Designing a minibinder against a bacterial aldolase

The starting design is a 66-residue minibinder set against 2,4-dihydroxyhept-2-ene-1,7-dioic acid aldolase, a bacterial enzyme. It lays its third helix, and the loop before it, across a mostly helical surface rich in histidine, lysine and arginine. All structures and binding changes described here are computed predictions, not measurements.

Target sequence: MADLRGARPMQTEATVATQHGALYIKKLCRHFGHKVPVQRADNKARIEFPFGDCRIVVDDNHVHFTMTVAAPDDLSRAEQVVADHFVRMATHDQPQVVWNRSRS

Starting binder sequence: SSEFTPEEKKALRPIVRELLRIVKREQARLKKERPEEAKRPEYGTPYDEVLMAKTYLEVLLDEVNQ

Predicted starting complex, target first:
């Protein structure tokens, strides 16, 4: 039985390869902090968008995004908002953002 | 580790401050003129573009103040 309507994705994640993650997340958090609540500590950050929650972990070689949306229809919006801003800020190496969706 | 020498930072600091003042004024104008746009997180609106510029200048100011 293949009923895709009953279990629409509400979570998405991306692992972005970059050695400049700390700088990029500093920029991203400062930008969104002017609009929405942002918490940033150590190598972690959280951005509280109107459509959902974005959690970020940075290490030496990657940025890890995990987002959970309030409604399934907002998932594409969440992905686009974060990726569009991140890519624009990622001037040193122009990394790719590839989203992988899952049910929350 | 700094991208700029001390002499370059001294020269840049007032320039970055002035540019940031100009961008903040435009941000305030757009927020008054387009209050619902200022709340939207979407990339590419006039308000978001000004905020991107503000963010760049804030990060640059942090660097030249070190």
């Amino acid at each position: 039985m293949a009923d895709l309507r009953g279990a629409r994705p509400m979570q998405t994640e991306a692992t972005v390869a970059t050695q400049h993650g700390a700088l990029y997340i500093k920029k991203l958090c400062r930008h969104f902090g002017h609009k929405v609540p942002v918490q940033r500590a150590d190598n972690k950050a959280r951005i509280e968008f109107p459509f959902g929650d974005c959690r970020i972990v940075v290490d030496d070689n990657h940025v890890h995004f995990t987002m959970t949306v309030a409604a399934p229809d907002d998932l594409s919006r969440a992905e686009q908002v974060v990726a569009d801003h991140f890519v624009r800020m990622a001037t040193h190496d122009q990394p790719q953002v590839v989203w992988n969706r899952s049910r929350s | 580790s700094s991208e700029f020498t001390p002499e370059e930072k001294k020269a840049l600091r007032p320039i970055v401050r002035e540019l940031l003042r100009i961008v903040k004024r435009e941000q305030a104008r757009l927020k008054k003129e387009r209050p619902e746009e200022a709340k939207r997180p979407e990339y590419g609106t006039p308000y978001d573009e000004v905020l991107m510029a503000k963010t760049y200048l804030e990060v640059l100011l942090d660097e030249v103040n070190q």

In the binder's loop, Pro41 rests against the target's Phe49, Pro50, Phe51 and Val81, while Glu42 pairs with target Arg77. Along the binder's third helix, Asp48, Leu51, Met52 and Thr55 gather around target His31, and Glu58 and Asp62 meet target Arg30. Every substitution below is in the binder.

What does L51K, in the third helix, do to the starting design?

Prediction: It greatly weakens binding. Binder Leu51 lies against the target's His31, His34 and Lys35, and with lysine in its place the complex cannot be modelled reliably. A likely reason is that a positive charge replaces a nonpolar contact right beside the target's own lysine. The starting design stays.

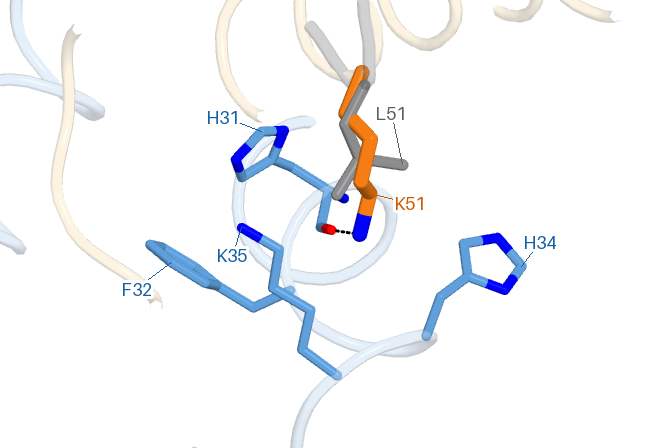
L51K near target His31, Phe32, His34 and Lys35, with the old side chain in gray, the new one in orange and target residues in blue. Only one of the repeated predictions is pictured each time, with dashes for its possible hydrogen bonds; the text counts only contacts that most of the models share.

How does P41F, in the loop, compare with the starting design?

Prediction: Predicted affinity is higher. Phenylalanine keeps proline's contacts with target Phe49, Pro50, Phe51 and Val81 and also reaches Phe32, Lys35 and Val36, so the larger ring probably fills this mostly hydrophobic pocket better. Elsewhere, binder Ala38 gains a backbone hydrogen bond to target Lys35, and binder Tyr56 meets target Lys27. Binder Asp48 loses its salt bridge to Lys35, and binder Glu42 its contact with Val81. This mutant becomes the best design so far.

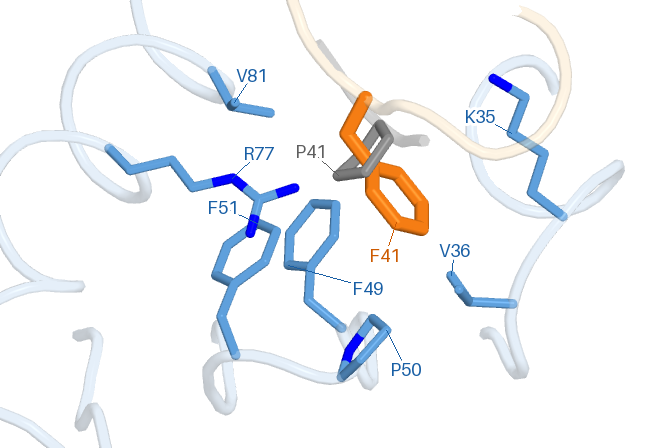
P41F with target Lys35, Val36, Phe49, Pro50, Phe51 and Val81.

What happens when A38D in the second helix is combined with L51I and E58Q in the third?

Prediction: The mutant scores far below the P41F design and is set aside. Asp38 only grazes target Lys35, and the backbone hydrogen bond now comes from binder Glu37. Ile51 keeps target His31 and His34 but loses Lys35. Neutral Gln58 still lies against target Arg30 but lacks glutamate's hydrogen bond to His34. Any of these losses could contribute.

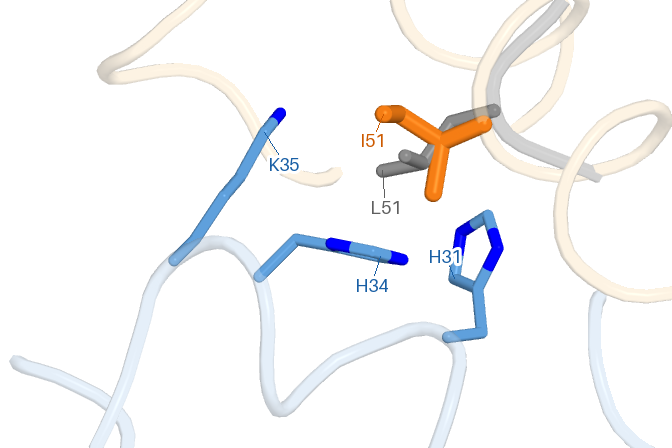
L51I beside target His31, His34 and Lys35.

What is the effect of K54R, in the third helix?

Prediction: It scores about level with the best design so far and is not kept. Arginine leans on target His34 as lysine does, one long positive side chain standing in for another. Binder Tyr47 loses touch with target Lys35, and binder Tyr56 with target Lys27 and Arg88, at no evident net cost.

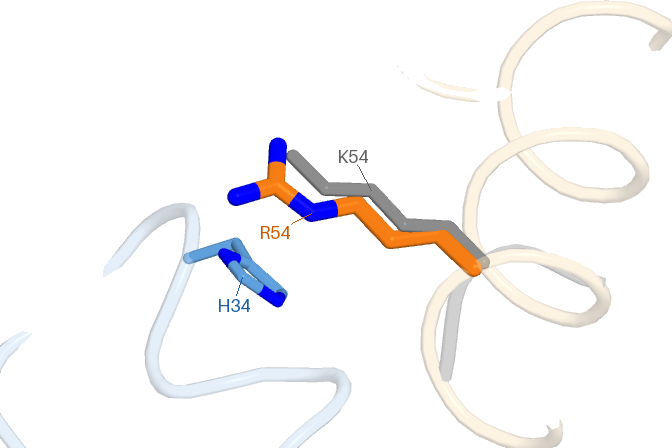
K54R next to target His34.

How do the loop substitutions F41L and Y43L fare together with D48E in the third helix?

Prediction: Predicted affinity is essentially unchanged, so the P41F design stays. Leu41 occupies the pocket but no longer reaches target Val36 or Phe49. Leu43 covers target Asp84, His85 and Arg88 as tyrosine does. Glu48 preserves the hydrogen bonds to target His31 and His85 and restores the salt bridge to Lys35. Among other shifts, binder Glu49 pairs with target Arg88. The set is tolerated, though gains may be masking losses.

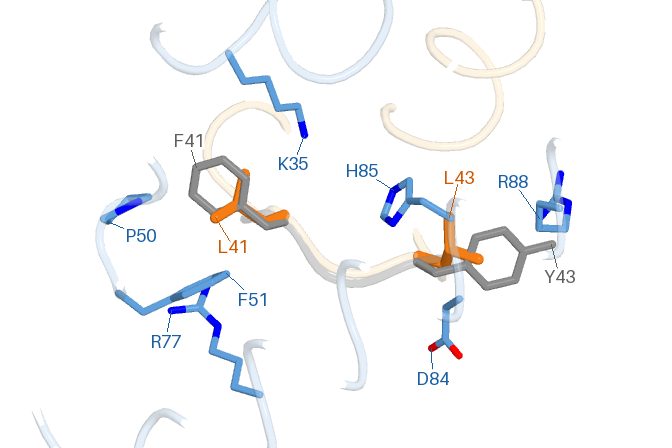
F41L and Y43L with target Lys35, Pro50, Phe51, Asp84, His85 and Arg88.

What follows from F41Y in the loop, with Y47F and D62N in the third helix?

Prediction: The trio sharply impairs binding and is dropped. None of the new residues holds a lasting contact, whereas Phe41 fills the pocket, Tyr47 touches target Lys35 and Asp62 pairs with target Arg30. A hydroxyl may be unwelcome in the pocket, and asparagine cannot form a salt bridge, but these effects cannot be separated.

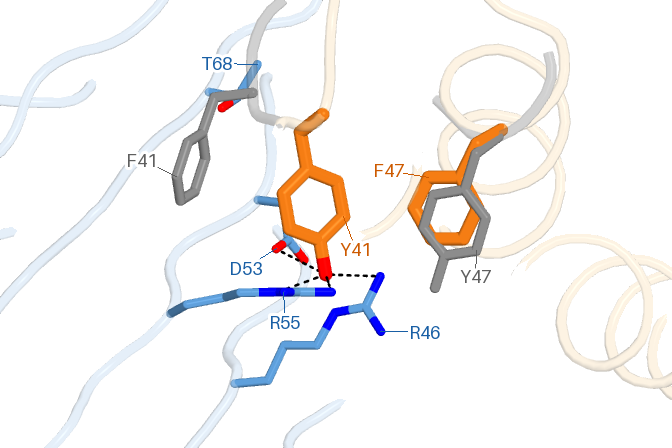
F41Y and Y47F with target Arg46, Asp53, Arg55 and Thr68, the old binder overlaid on the new pose.

How does the third helix take D48S, L51F and T55I?

Prediction: This mutant underperforms badly in silico and is not kept. No dependable bound arrangement emerges. The original residues all touch target His31, and the mutant removes a hydrogen-bonding carboxylate, adds a bulky ring and takes away a hydroxyl. Disturbing so much around one histidine may explain the result, without singling out any substitution.

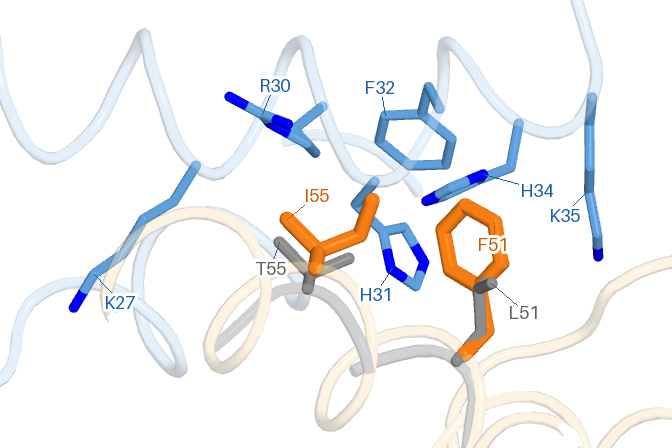
T55I and L51F overlaid on the earlier pose, near target Lys27, Arg30, His31, His34 and Lys35.

What about Y43F in the loop, alongside D48W and E58D in the third helix?

Prediction: Predicted affinity is much lower, and the P41F design stays. The binder's placement becomes uncertain. Tryptophan is large and cannot mimic the carboxylate that links binder Asp48 to target His31 and His85, making it a plausible suspect. Shortening Glu58, which reaches target His34, or removing the Tyr43 hydroxyl could also matter.

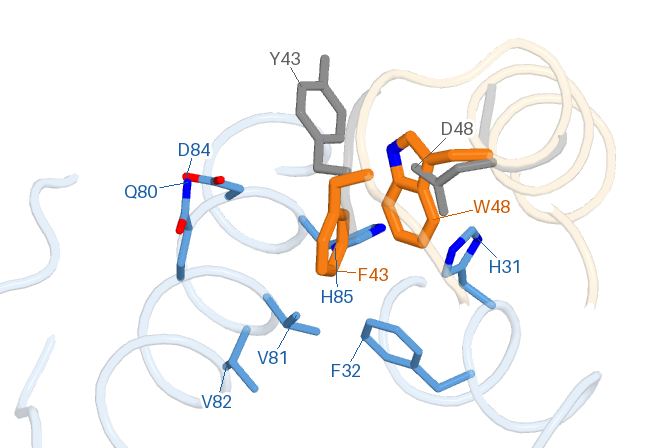
Y43F and D48W overlaid on the earlier pose, near target His31, Phe32, Val81, Asp84 and His85.

What does the loop substitution E42A do alone?

Prediction: It is predicted to weaken binding and is not carried forward. Binder Glu42 forms a salt bridge with target Arg77, while alanine merely brushes target His85. With nothing else substituted, the lost charge pair is the likeliest explanation.

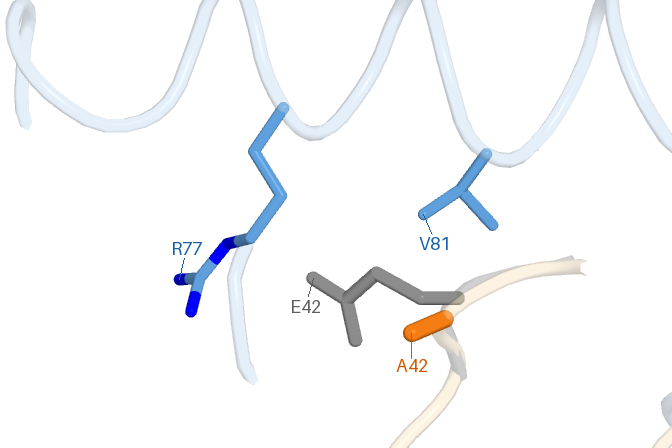
E42A with target Arg77 and Val81.

How does D62E, late in the third helix, compare?

Prediction: It scores about the same as the best design so far, which stays. Glutamate keeps the salt bridge to target Arg30 and also pairs with Lys26, while binder Tyr56 loses its contacts with target Lys27 and Arg88. Either acid seems to suit this positive patch.

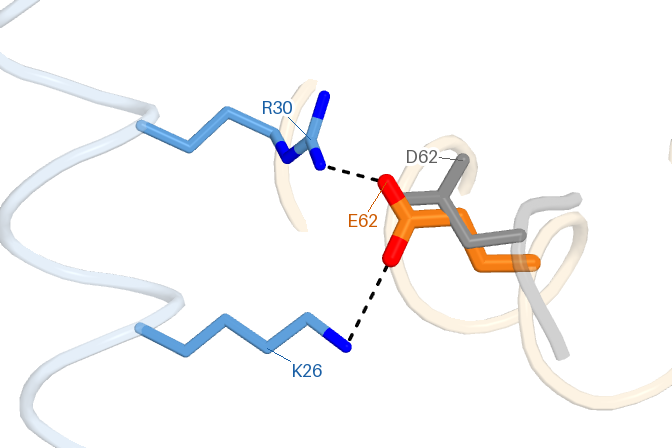
D62E facing target Lys26 and Arg30.

What comes of D48R, T55L and E58D, all in the third helix?

Prediction: The mutant falls far below the P41F design and is discarded. The model finds no convincing way to seat it. Arg48 reverses the charge near target His31, His85 and Lys35, Leu55 adds bulk beside His31, and Asp58 has less reach toward His34. Each could be disruptive, but none is tested alone here.

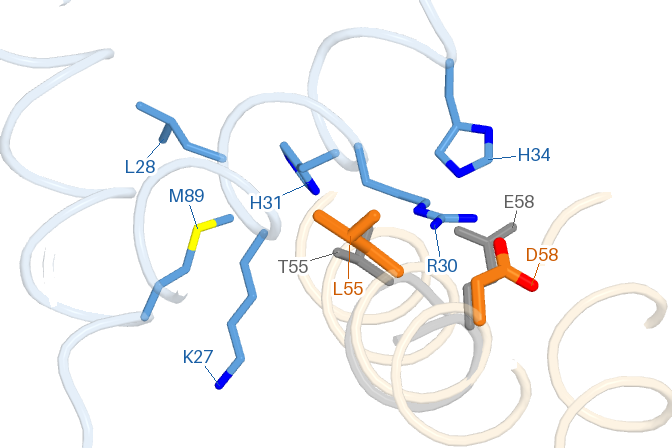
T55L and E58D overlaid on the earlier pose, near target Lys27, Arg30, His31, His34 and Met89.

Where do D48L, L51I and E58R, in the same helix, leave the design?

Prediction: Binding is predicted to be severely impaired, so these are not kept. Again the complex is poorly defined. Leucine's side chain cannot hydrogen-bond to target His31 and His85, isoleucine reshapes the contact beside His34, and arginine brings a positive charge toward target Arg30. The blame cannot be divided among them.

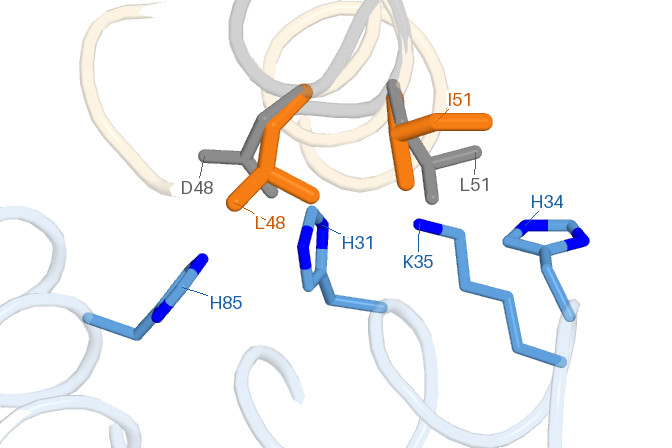
L51I and D48L overlaid on the earlier pose, with target His31, His34, Lys35 and His85.

What does D48V do by itself?

Prediction: It underperforms by a wide margin in silico and is dropped. Replacing binder Asp48 with valine is enough to leave no trustworthy pose. Valine is similar in size but nonpolar, which suggests that the hydrogen bonds to target His31 and His85 anchor the helix. That fits the other mutants at this position, where only the one with glutamate holds its ground.

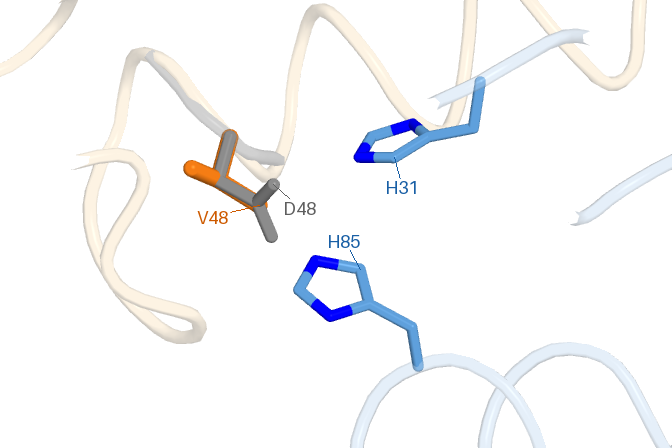
D48V overlaid on the earlier pose, beside target His31 and His85.

How do K54R, Y56F and V64L, in the third helix, perform together?

Prediction: The mutant outperforms the P41F design in silico and becomes the best design so far. Arg54 stays against target His34. Phe56 gives up tyrosine's contacts with target Lys27 and Met89 and its hydrogen bond to the Arg88 backbone. Position 64 has no persistent target contact before or after. Binder Thr55 gains a hydrogen bond to target His31, but that also appears in the neutral F41L, Y43L, D48E mutant, so the contacts do not clearly explain the gain. K54R alone is neutral, and neither other substitution is isolated.

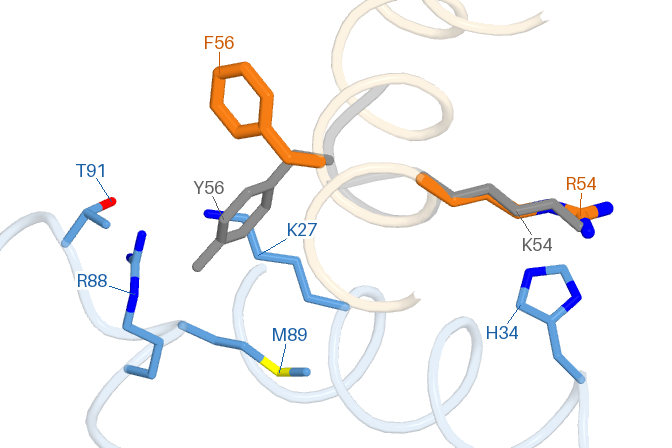
Y56F and K54R with target Lys27, His34, Arg88, Met89 and Thr91.

What does R40L, in the loop, do to this design?

Prediction: Predicted affinity hardly moves, and Arg40 is retained. Both residues hydrogen-bond to target Lys35 through the binder's backbone, which probably explains why such different side chains serve equally well.

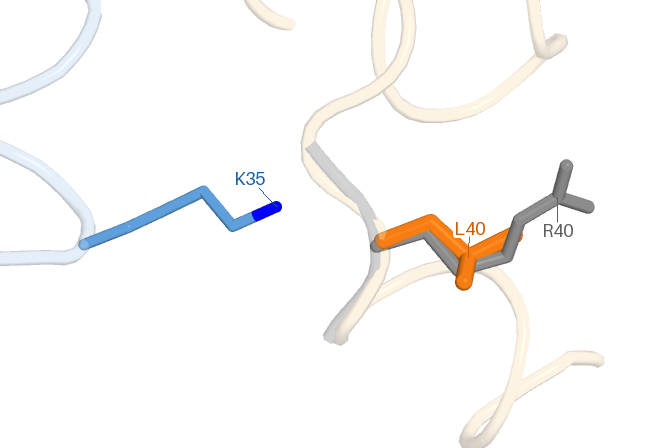
R40L near target Lys35.

What is the effect of M52Y, in the third helix?

Prediction: The mutant scores below the best design so far and is not adopted. Binder Met52 nestles among target His31, His85, Arg88 and Met89, whereas tyrosine keeps only Arg88 and Met89. Binder Thr55 also loses its hydrogen bond to His31, although binder Glu49 gains a salt bridge to Arg88. A rigid ring seems to fit here less well than flexible methionine.

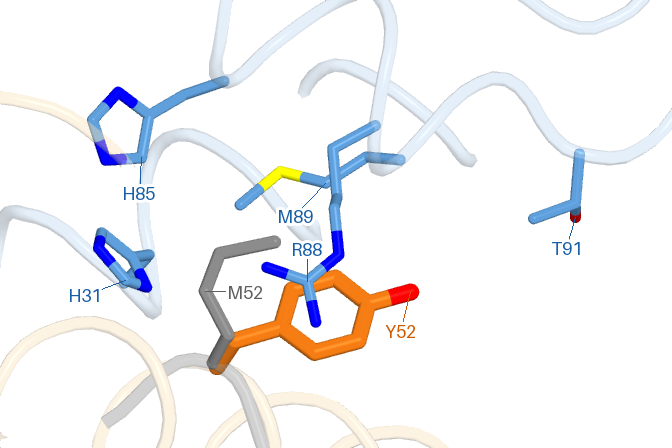
M52Y among target His31, His85, Arg88 and Met89.

The best design overall carries P41F, K54R, Y56F and V64L. It scores far above the starting design, and its interface is predicted with confidence.

Final binder sequence: SSEFTPEEKKALRPIVRELLRIVKREQARLKKERPEEAKRFEYGTPYDEVLMARTFLEVLLDELNQ

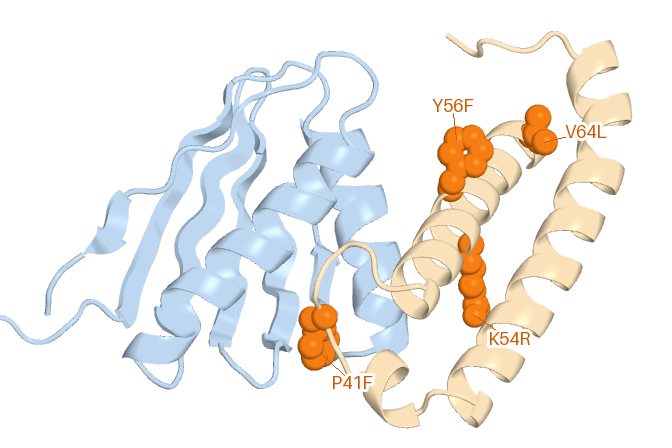
The final complex, with the target in pale blue, the binder in pale orange and the side chains that differ from the start as orange spheres.

For this target, the predictions favor a large nonpolar side chain at binder position 41, in the pocket around target Phe49, Pro50 and Phe51. Phenylalanine scores above proline, and leucine is tolerated in one combination. Around target His31 and His85, they favor an acid at binder position 48, with leucine at 51 and methionine at 52. They also favor binder Glu42 opposite target Arg77 and, less firmly, retaining binder Thr55, Glu58 and an acid at 62, facing the target's His31, His34 and Arg30. Binder positions 40 and 54 accept the alternatives tried, and Phe56 and Leu64 are supported only as a set with Arg54. The predictions argue against losing the carboxylate at binder position 42 or 48, placing a positive charge at 51, or putting a bulky ring at 52.